Designing a minibinder against a cyanobacterial YdhR family protein

A phenylalanine on one of the target's helices stood out at this site, ringed by side chains from several parts of the starting binder. The target was a YdhR family protein from Cyanophyceae, and the binder had 87 residues. Every structure and binding outcome here was computed, not measured.

Target sequence: MIAVLVQFKLPASMTREHVKELFADIAFMFFDIPGLIRKYFLLAEDTDTVGGVYLWRSRQDAERYYTENFRLSIREQFGSEPFIIYFESPVVVDNMTGEAIAIS

Starting binder: SFDELIREIVRFFRNGDADSERIKELMKEFFRERGIDFDEDDFDELFDELLSEEEKRRLKRLDDRELTRRLRRTVARMGRRFSKLKK

A model of the two together, with the target as the first chain:
């Protein structure tokens, strides 16, 4: 599995409360994205940094998602450049299901 | 909520009332409540493509778990098509 951290800055015109509502309103659109296993919508506790952590089945699935169009969407919506970091994630433990998922 | 929307559509399929106009109105209300704007004709065209009468007949034969999964996929795809976010 591949985990990807995406970080970007909120514009001064957006409040954290507005972004929380926006995240809640758009979350349904992330169902059944090819290769996406899990996504966290994230707000940093003490800064204007927001973003997400995504868990992907493969690097290819992740690379197909984080395109120039993805970057442009964040620039148009939030006015900042996203910082995107890939991590290999060989094991995922899920205590809500009681399962550990290992992918080779 | 999304889960409530999907449960209501599943109920329509099980009660023999999977009428396209009723399902469309539920979905349109759901999208409007979330600030997702759409052209009515574009919505109807995409809906009829994705949930044709032939597709609805196939969906009626699925168990509740699979029907729910297929409906979630359809609504999410339509949301992605009309949302300005993550186009």
């Amino acid at each position: 599995m591949i985990a990807v951290l995406v970080q970007f800055k909120l514009p001064a015109s957006m409040t954290r409360e507005h972004v929380k509502e926006l995240f809640a309103d758009i979350a349904f659109m992330f169902f059944d994205i090819p290769g996406l296993i899990r996504k966290y919508f994230l707000l940093a506790e003490d800064t204007d940094t927001v973003g997400g952590v995504y868990l992907w089945r493969s690097r290819q699935d992740a690379e197909r998602y984080y395109t120039e169009n993805f970057r442009l969407s964040i620039r148009e919506q939030f006015g900042s450049e996203p910082f995107i970091i890939y991590f290999e994630s060989p094991v995922v433990v899920d205590n809500m299901t009681g399962e550990a998922i290992a992918i080779s | 909520s999304f889960d409530e929307l999907i449960r209501e559509i599943v109920r329509f399929f099980r009660n023999g009332d999977a009428d396209s106009e009723r399902i469309k109105e539920l979905m349109k209300e759901f999208f409007r409540e979330r600030g997702i704007d759409f052209d009515e004709d574009d919505f109807d065209e995409l809906f009829d493509e994705l949930l044709s009468e032939e597709e609805k007949r196939r969906l009626k034969r699925l168990d509740d778990r699979e029907l729910t999964r297929r409906l979630r996929r359809t609504v999410a795809r339509m949301g992605r098509r009309f949302s300005k976010l993550k186009k």

Each trial was compared with the parent sequence, meaning the best design up to that point.

Trial 1. L85I changed a residue in the binder's C-terminal tail that lay against the target's Leu22, Ile26 and Gln77. The predicted effect on binding was essentially nil, and the parent sequence stayed. Isoleucine met the same residues, suggesting that this mostly greasy patch accepted either shape.

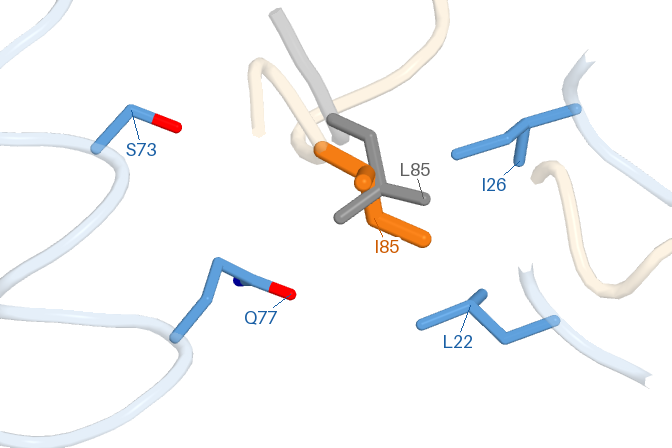
L85I beside target Leu22, Ile26, Ser73 and Gln77, with the old side chain gray, the new one orange and target residues blue. Only one of the repeated predictions is pictured each time, with dashes for its possible hydrogen bonds; the text follows the consensus of the predictions, so the two can differ.

Trial 2. E25R/R73A/A76G/L85I combined the tail mutation with changes in helices 2 and 5. Binder Glu25 had no lasting target contact, Arg73 formed a salt bridge with target Asp32, and Ala76 sat against target Met29 and Phe31. Computed binding was about the same, so nothing was kept. The salt bridge disappeared, Gly76 only grazed the target, and binder Arg34 left target Phe28. New backbone hydrogen bonds from the tail to target Ser73 and Lys39 may have offset those losses.

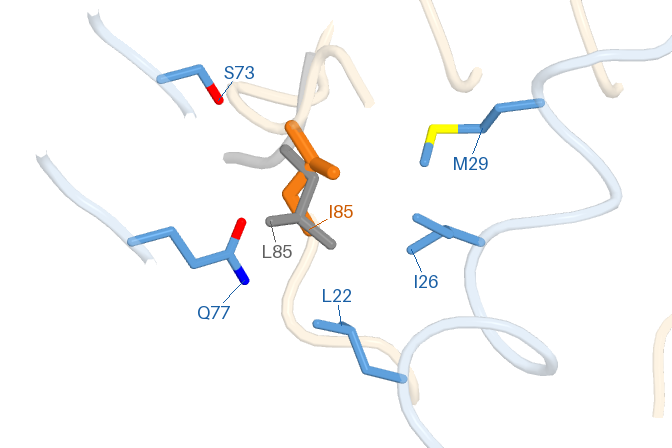
L85I with target Leu22, Ile26, Met29, Ser73 and Gln77.

Trial 3. R73T/A76I/R80P/S83T altered the binder face running along target Met29 to Ile33. Besides the Arg73 and Ala76 contacts, Arg80 hydrogen-bonded to the backbone of target Met29 and Phe31, and Ser83 touched Met29. The predicted interaction was far weaker than the parent's, and the set was dropped. No reliable pose emerged. Proline cannot make arginine's hydrogen bonds and disrupts helices, while isoleucine may have crowded alanine's spot, but neither was tested alone.

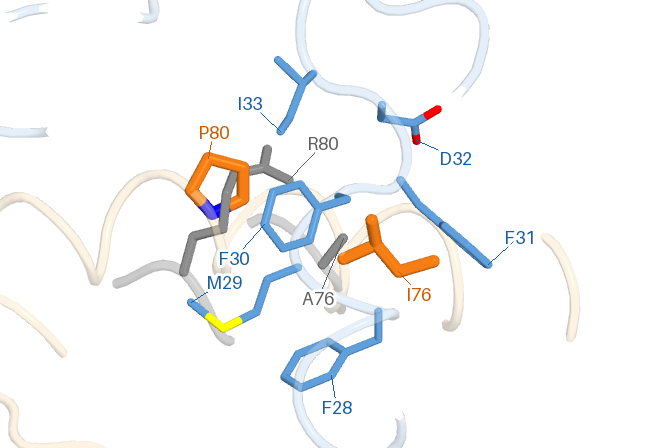
R80P and A76I beside the target stretch from Phe28 to Ile33.

Trial 4. R73G removed the helix 5 side chain that paired with target Asp32. With it gone, the binder was predicted to hold the target more tightly, and this became the parent sequence. Gly73 hardly reached Asp32, while binder Lys84 gained a backbone hydrogen bond to target Ser73. The salt bridge was evidently dispensable, as solvent-exposed ones often are, though the contacts did not fully explain the gain.

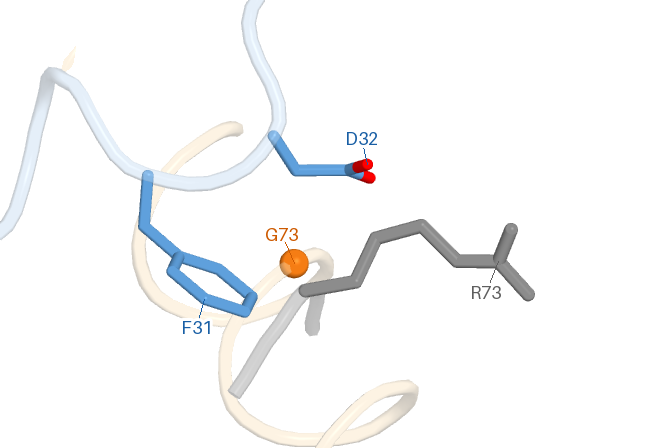
R73G near target Phe31 and Asp32.

Trial 5. F30W/G73P/V75T/K84I changed binder Phe30 and Val75, both resting on target Phe28, along with Gly73 near target Asp32 and Lys84 at target Ser73. The variant was expected to fall far short of the parent in binding and was discarded. Trp30 still met Phe28, but Thr75 only brushed it and binder Arg34 lost it. Binder positions 84 and 86 also lost their hydrogen bonds to Ser73. A proline within helix 5 and a polar threonine beside the aromatic ring were both plausible causes.

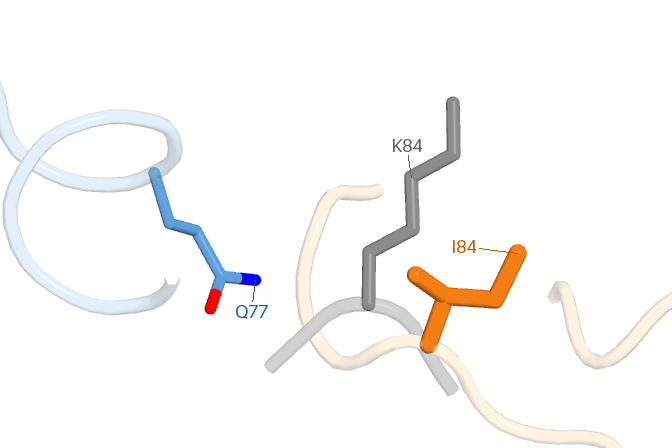
K84I near target Gln77.

Trial 6. R11D reversed a charge in binder helix 1, at a position with no persistent target contact. It did essentially nothing to predicted binding and was not kept. Asp11 also stayed clear of the target. The bond from binder Lys84 to target Ser73 vanished, which suggested that it contributed little.

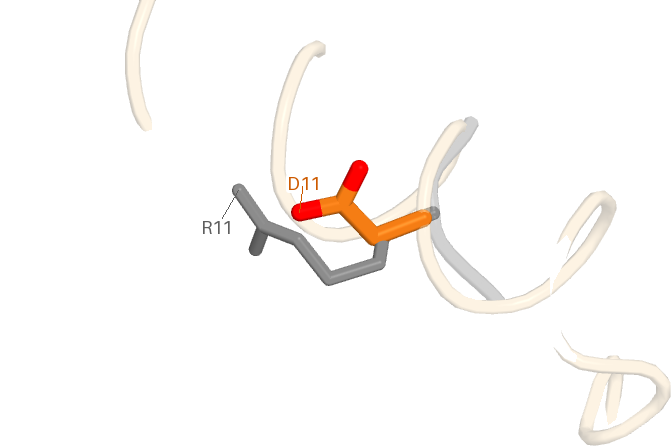
R11D, with no target residue close enough to draw.

Trial 7. K87F replaced the binder's last residue, a lysine with no settled contact. The computed result was tighter binding, and the mutation was carried forward. Phe87 reached target Val6, Phe8, Phe23, Phe41, Gly51, Gly52 and Ile74. This pocket was hydrophobic and rich in aromatics, so burying a ring there probably supplied an anchor that a charged lysine could not.

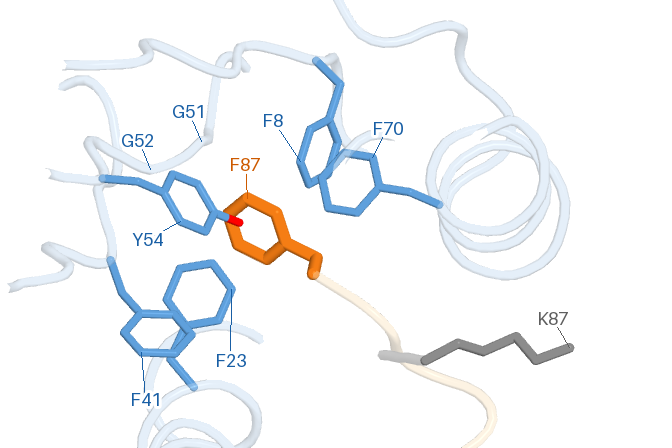
K87F, with the old binder laid onto the new pose, among target Phe8, Phe23, Phe41, Gly51, Gly52, Tyr54 and Phe70.

Trial 8. F30H/R34H/I36V/R80Y changed binder Phe30, Arg34 and Ile36, all touching target Phe28, plus Arg80, which bonded to the target backbone. Relative to the parent, the modelled interaction was much weaker, and the set was rejected. His30 and Val36 still met Phe28, but His34 kept only target Asp25. Tyr80 lay against target Tyr65 and made none of arginine's hydrogen bonds. Losses at both patches probably added up.

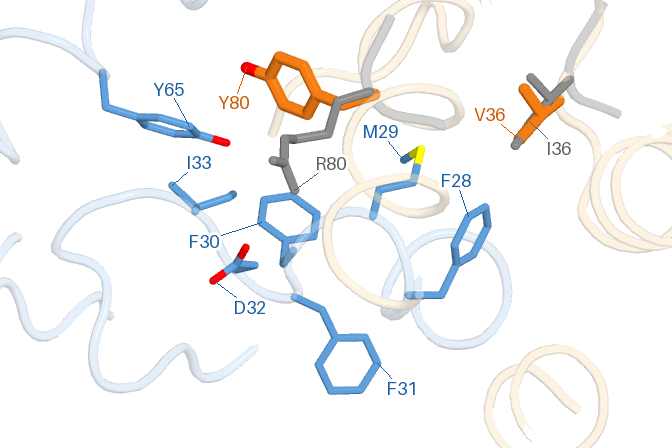
R80Y and I36V with target Phe28 to Ile33 and Tyr65.

Trial 9. R34E altered the helix 2 arginine that lay against target Asp25 and Phe28. With this mutation the binder was predicted to bind more loosely, so Arg34 stayed. Glu34 lost Phe28 and put a negative charge close to Asp25. Repulsion and lost packing were the likely costs.

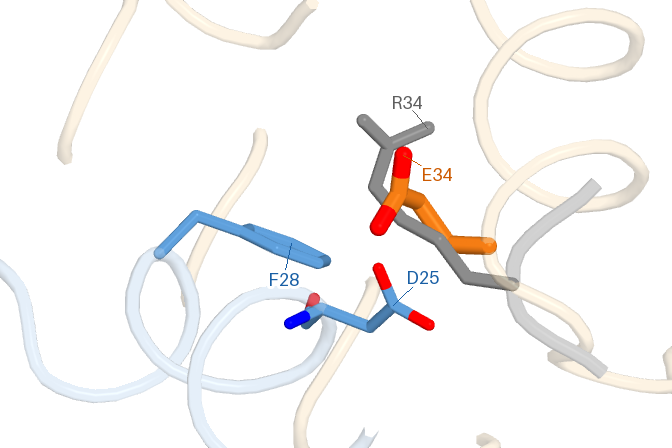
R34E beside target Asp25 and Phe28.

Trial 10. L85I was tried on the current parent, where Leu85 touched target Leu22, Ile26, Gln77 and also Phe78. The variant was expected to match the parent in binding and was not adopted. Ile85 kept all but Phe78, a contact that apparently mattered little.

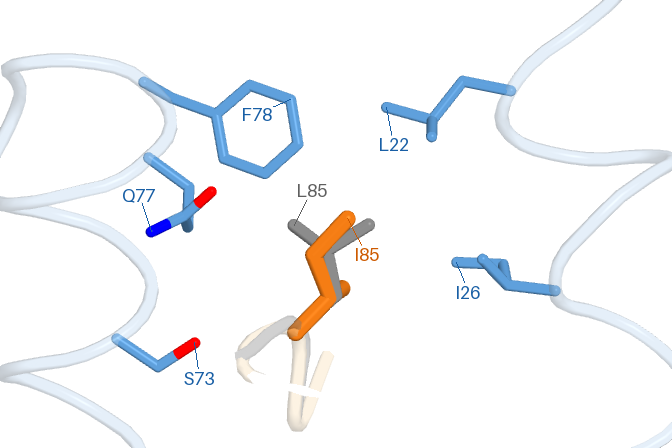
L85I with target Leu22, Ile26, Ser73, Gln77 and Phe78.

Trial 11. F2M/R34L/R72Y/F87M changed both ends of the interface. Binder Phe2 touched target Phe28 and Phe31, Arg34 touched Asp25 and Phe28, Arg72 skimmed Phe31, and Phe87 occupied the pocket. Together the mutations reduced predicted binding, and none was kept. Met2 lost target Phe31, although Tyr72 now rested on it, and binder Ile36 lost Phe28. Leu34 kept its neighbours, and Met87 stayed in the pocket. Trading rigid rings for flexible methionines may have hurt, but the contacts gave no clear answer.

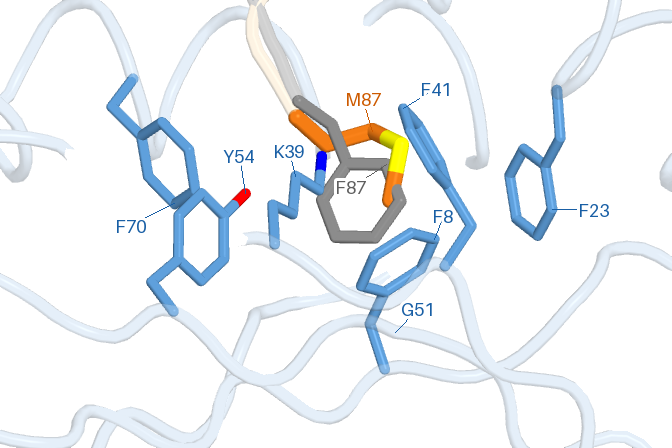
F87M among target Phe8, Phe23, Lys39, Phe41, Gly51, Tyr54 and Phe70.

Trial 12. M78L changed a helix 5 residue that did not engage the target. Binding was computed to be unaltered, and the parent stood. Leu78 made no lasting contact either, consistent with a conservative swap outside the interface.

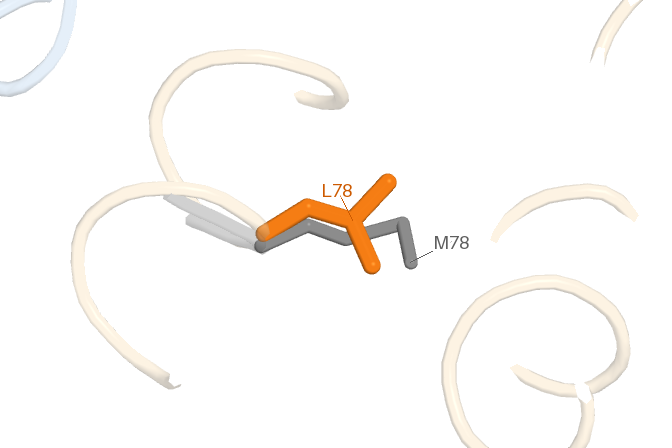
M78L, with no target residue near enough to show.

Trial 13. R80E replaced the binder arginine that bonded to the backbone of target Met29 and Phe31 and lay against Met29 and Ile33. The predicted interaction became weaker, so Arg80 was retained. Glu80 made only glancing contact with Met29. Binder Arg77 took over the hydrogen bonds, apparently without fully compensating. Backbone carbonyls need a donor, which arginine offers and a charged glutamate does not.

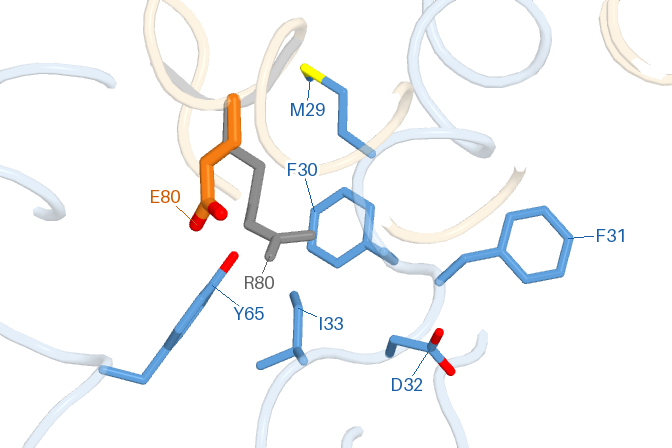
R80E beside target Met29 to Ile33 and Tyr65.

Trial 14. F12M/F31L/K84D/L85I combined two helix mutations with two in the tail. Binder Phe12 had no regular target contact, Phe31 touched target Phe28, Lys84 bonded through the backbone to target Ser73, and Leu85 sat on its greasy patch. The binder was now predicted to bind more tightly, and all four mutations entered the parent sequence. Met12 stayed off the target, Leu31 kept Phe28, and Asp84 kept its bond despite lying near the like-charged target Glu76. Ile85 traded Leu22 and Phe78 for Met29. Binder Phe87 shifted from target Phe8, Phe41 and Gly51 toward Leu22 and Ile26, and Arg80 gained a bond to the backbone of target Asp32. Better seating of the tail and helix 5 may explain the gain, but no single mutation could be credited, and L85I alone had been neutral.

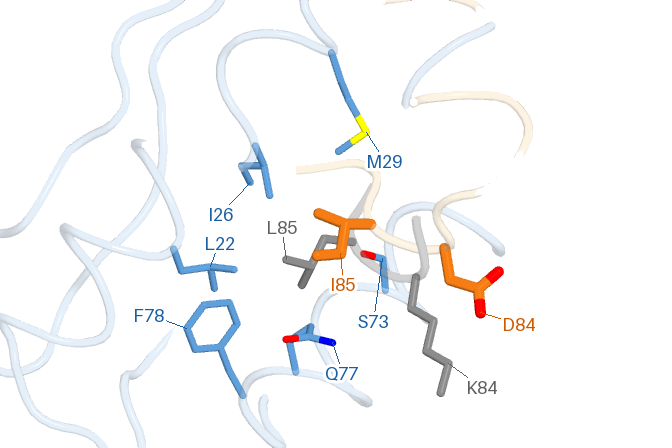
L85I and K84D with target Leu22, Ile26, Met29, Ser73, Gln77 and Phe78.

Trial 15. R34Q/V75R/A76I/F87I changed binder Arg34 and Val75 at target Phe28, Ala76 against target Met29 and Phe31, and Phe87 in the pocket. The variant was expected to trail the parent by a wide margin in binding and was dropped. It gave no trustworthy pose. A charge in the hydrophobic cluster, crowding at position 76 or an underfilled pocket could each have contributed.

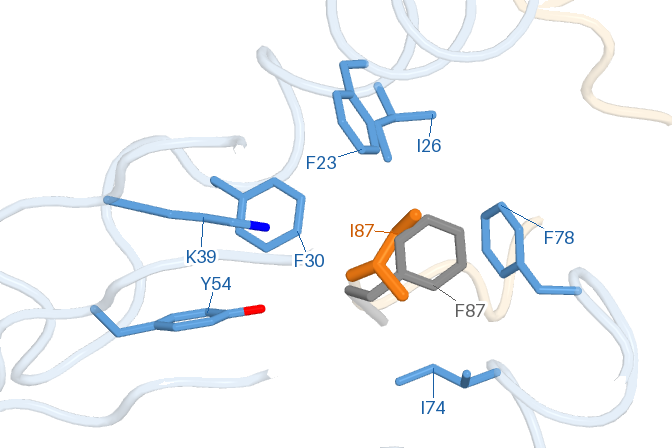
F87I among target Phe23, Ile26, Phe30, Lys39, Tyr54, Ile74 and Phe78.

Trial 16. R11D was applied to the updated parent, whose Arg11 still had no stable target contact. Predicted binding hardly moved, and the mutation was left out. Asp11 likewise made no contact, probably explaining why its charge did not matter.

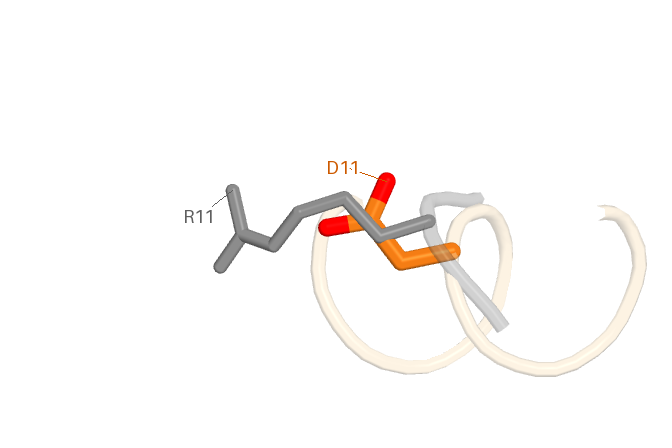
R11D, with no target residue within drawing range.

Trial 17. F30I replaced a ring in binder helix 2 that rested on target Phe28. Computed binding was about level with the parent, which was retained. Ile30 scarcely touched Phe28, so the rest of the surrounding cluster was presumably enough.

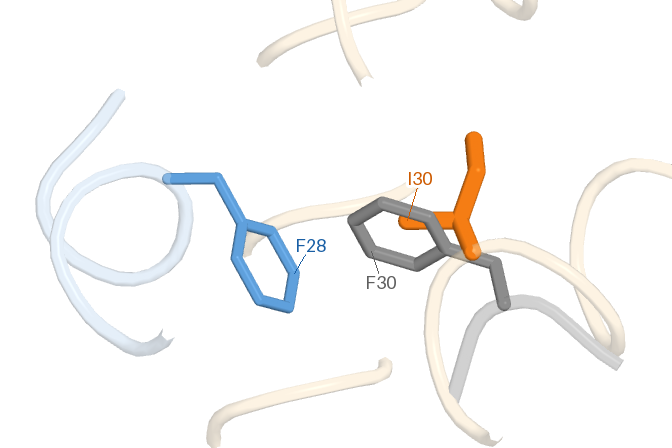
F30I beside target Phe28.

The best design came from trial 14 and carried F12M/F31L/R73G/K84D/L85I/K87F. It was predicted to bind far better than the starting binder, with a confidently modelled interface.

Final binder: SFDELIREIVRMFRNGDADSERIKELMKEFLRERGIDFDEDDFDELFDELLSEEEKRRLKRLDDRELTRRLRGTVARMGRRFSDIKF

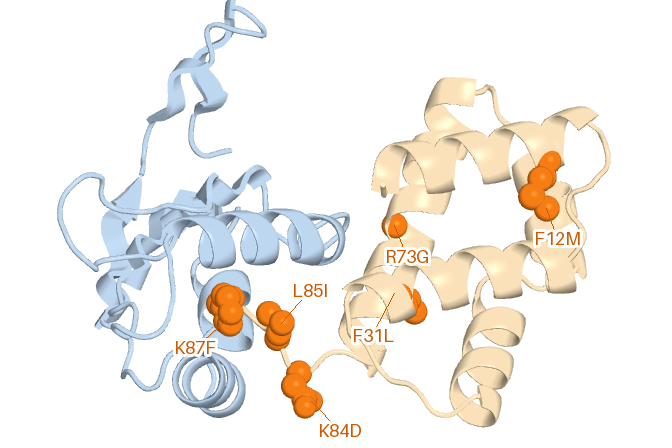
The final complex, with the target pale blue, the binder pale orange and side chains that differ from the start as orange spheres.

The predictions favored three main points of contact. First, target Phe28 was enclosed by hydrophobic residues at binder positions 2, 30, 31, 36 and 75, not all of which had to be aromatic, with Arg34 alongside near target Asp25. Second, binder Arg80 donated hydrogen bonds to the backbone of target Met29, Phe31 and Asp32. Next to it, position 76 was best left small and position 73 needed no salt bridge. Third, binder Phe87 filled the pocket around target Phe23 and Ile74, supported by leucine or isoleucine at 85 and by backbone hydrogen bonds from the tail.

The clearest things to avoid were acidic residues at binder positions 34 and 80. Prolines in helix 5, isoleucine at 76, polar or charged residues at 75 and non-aromatic replacements for Phe87 also appeared in variants with weaker predicted binding, but only alongside other mutations, so those cautions were less certain.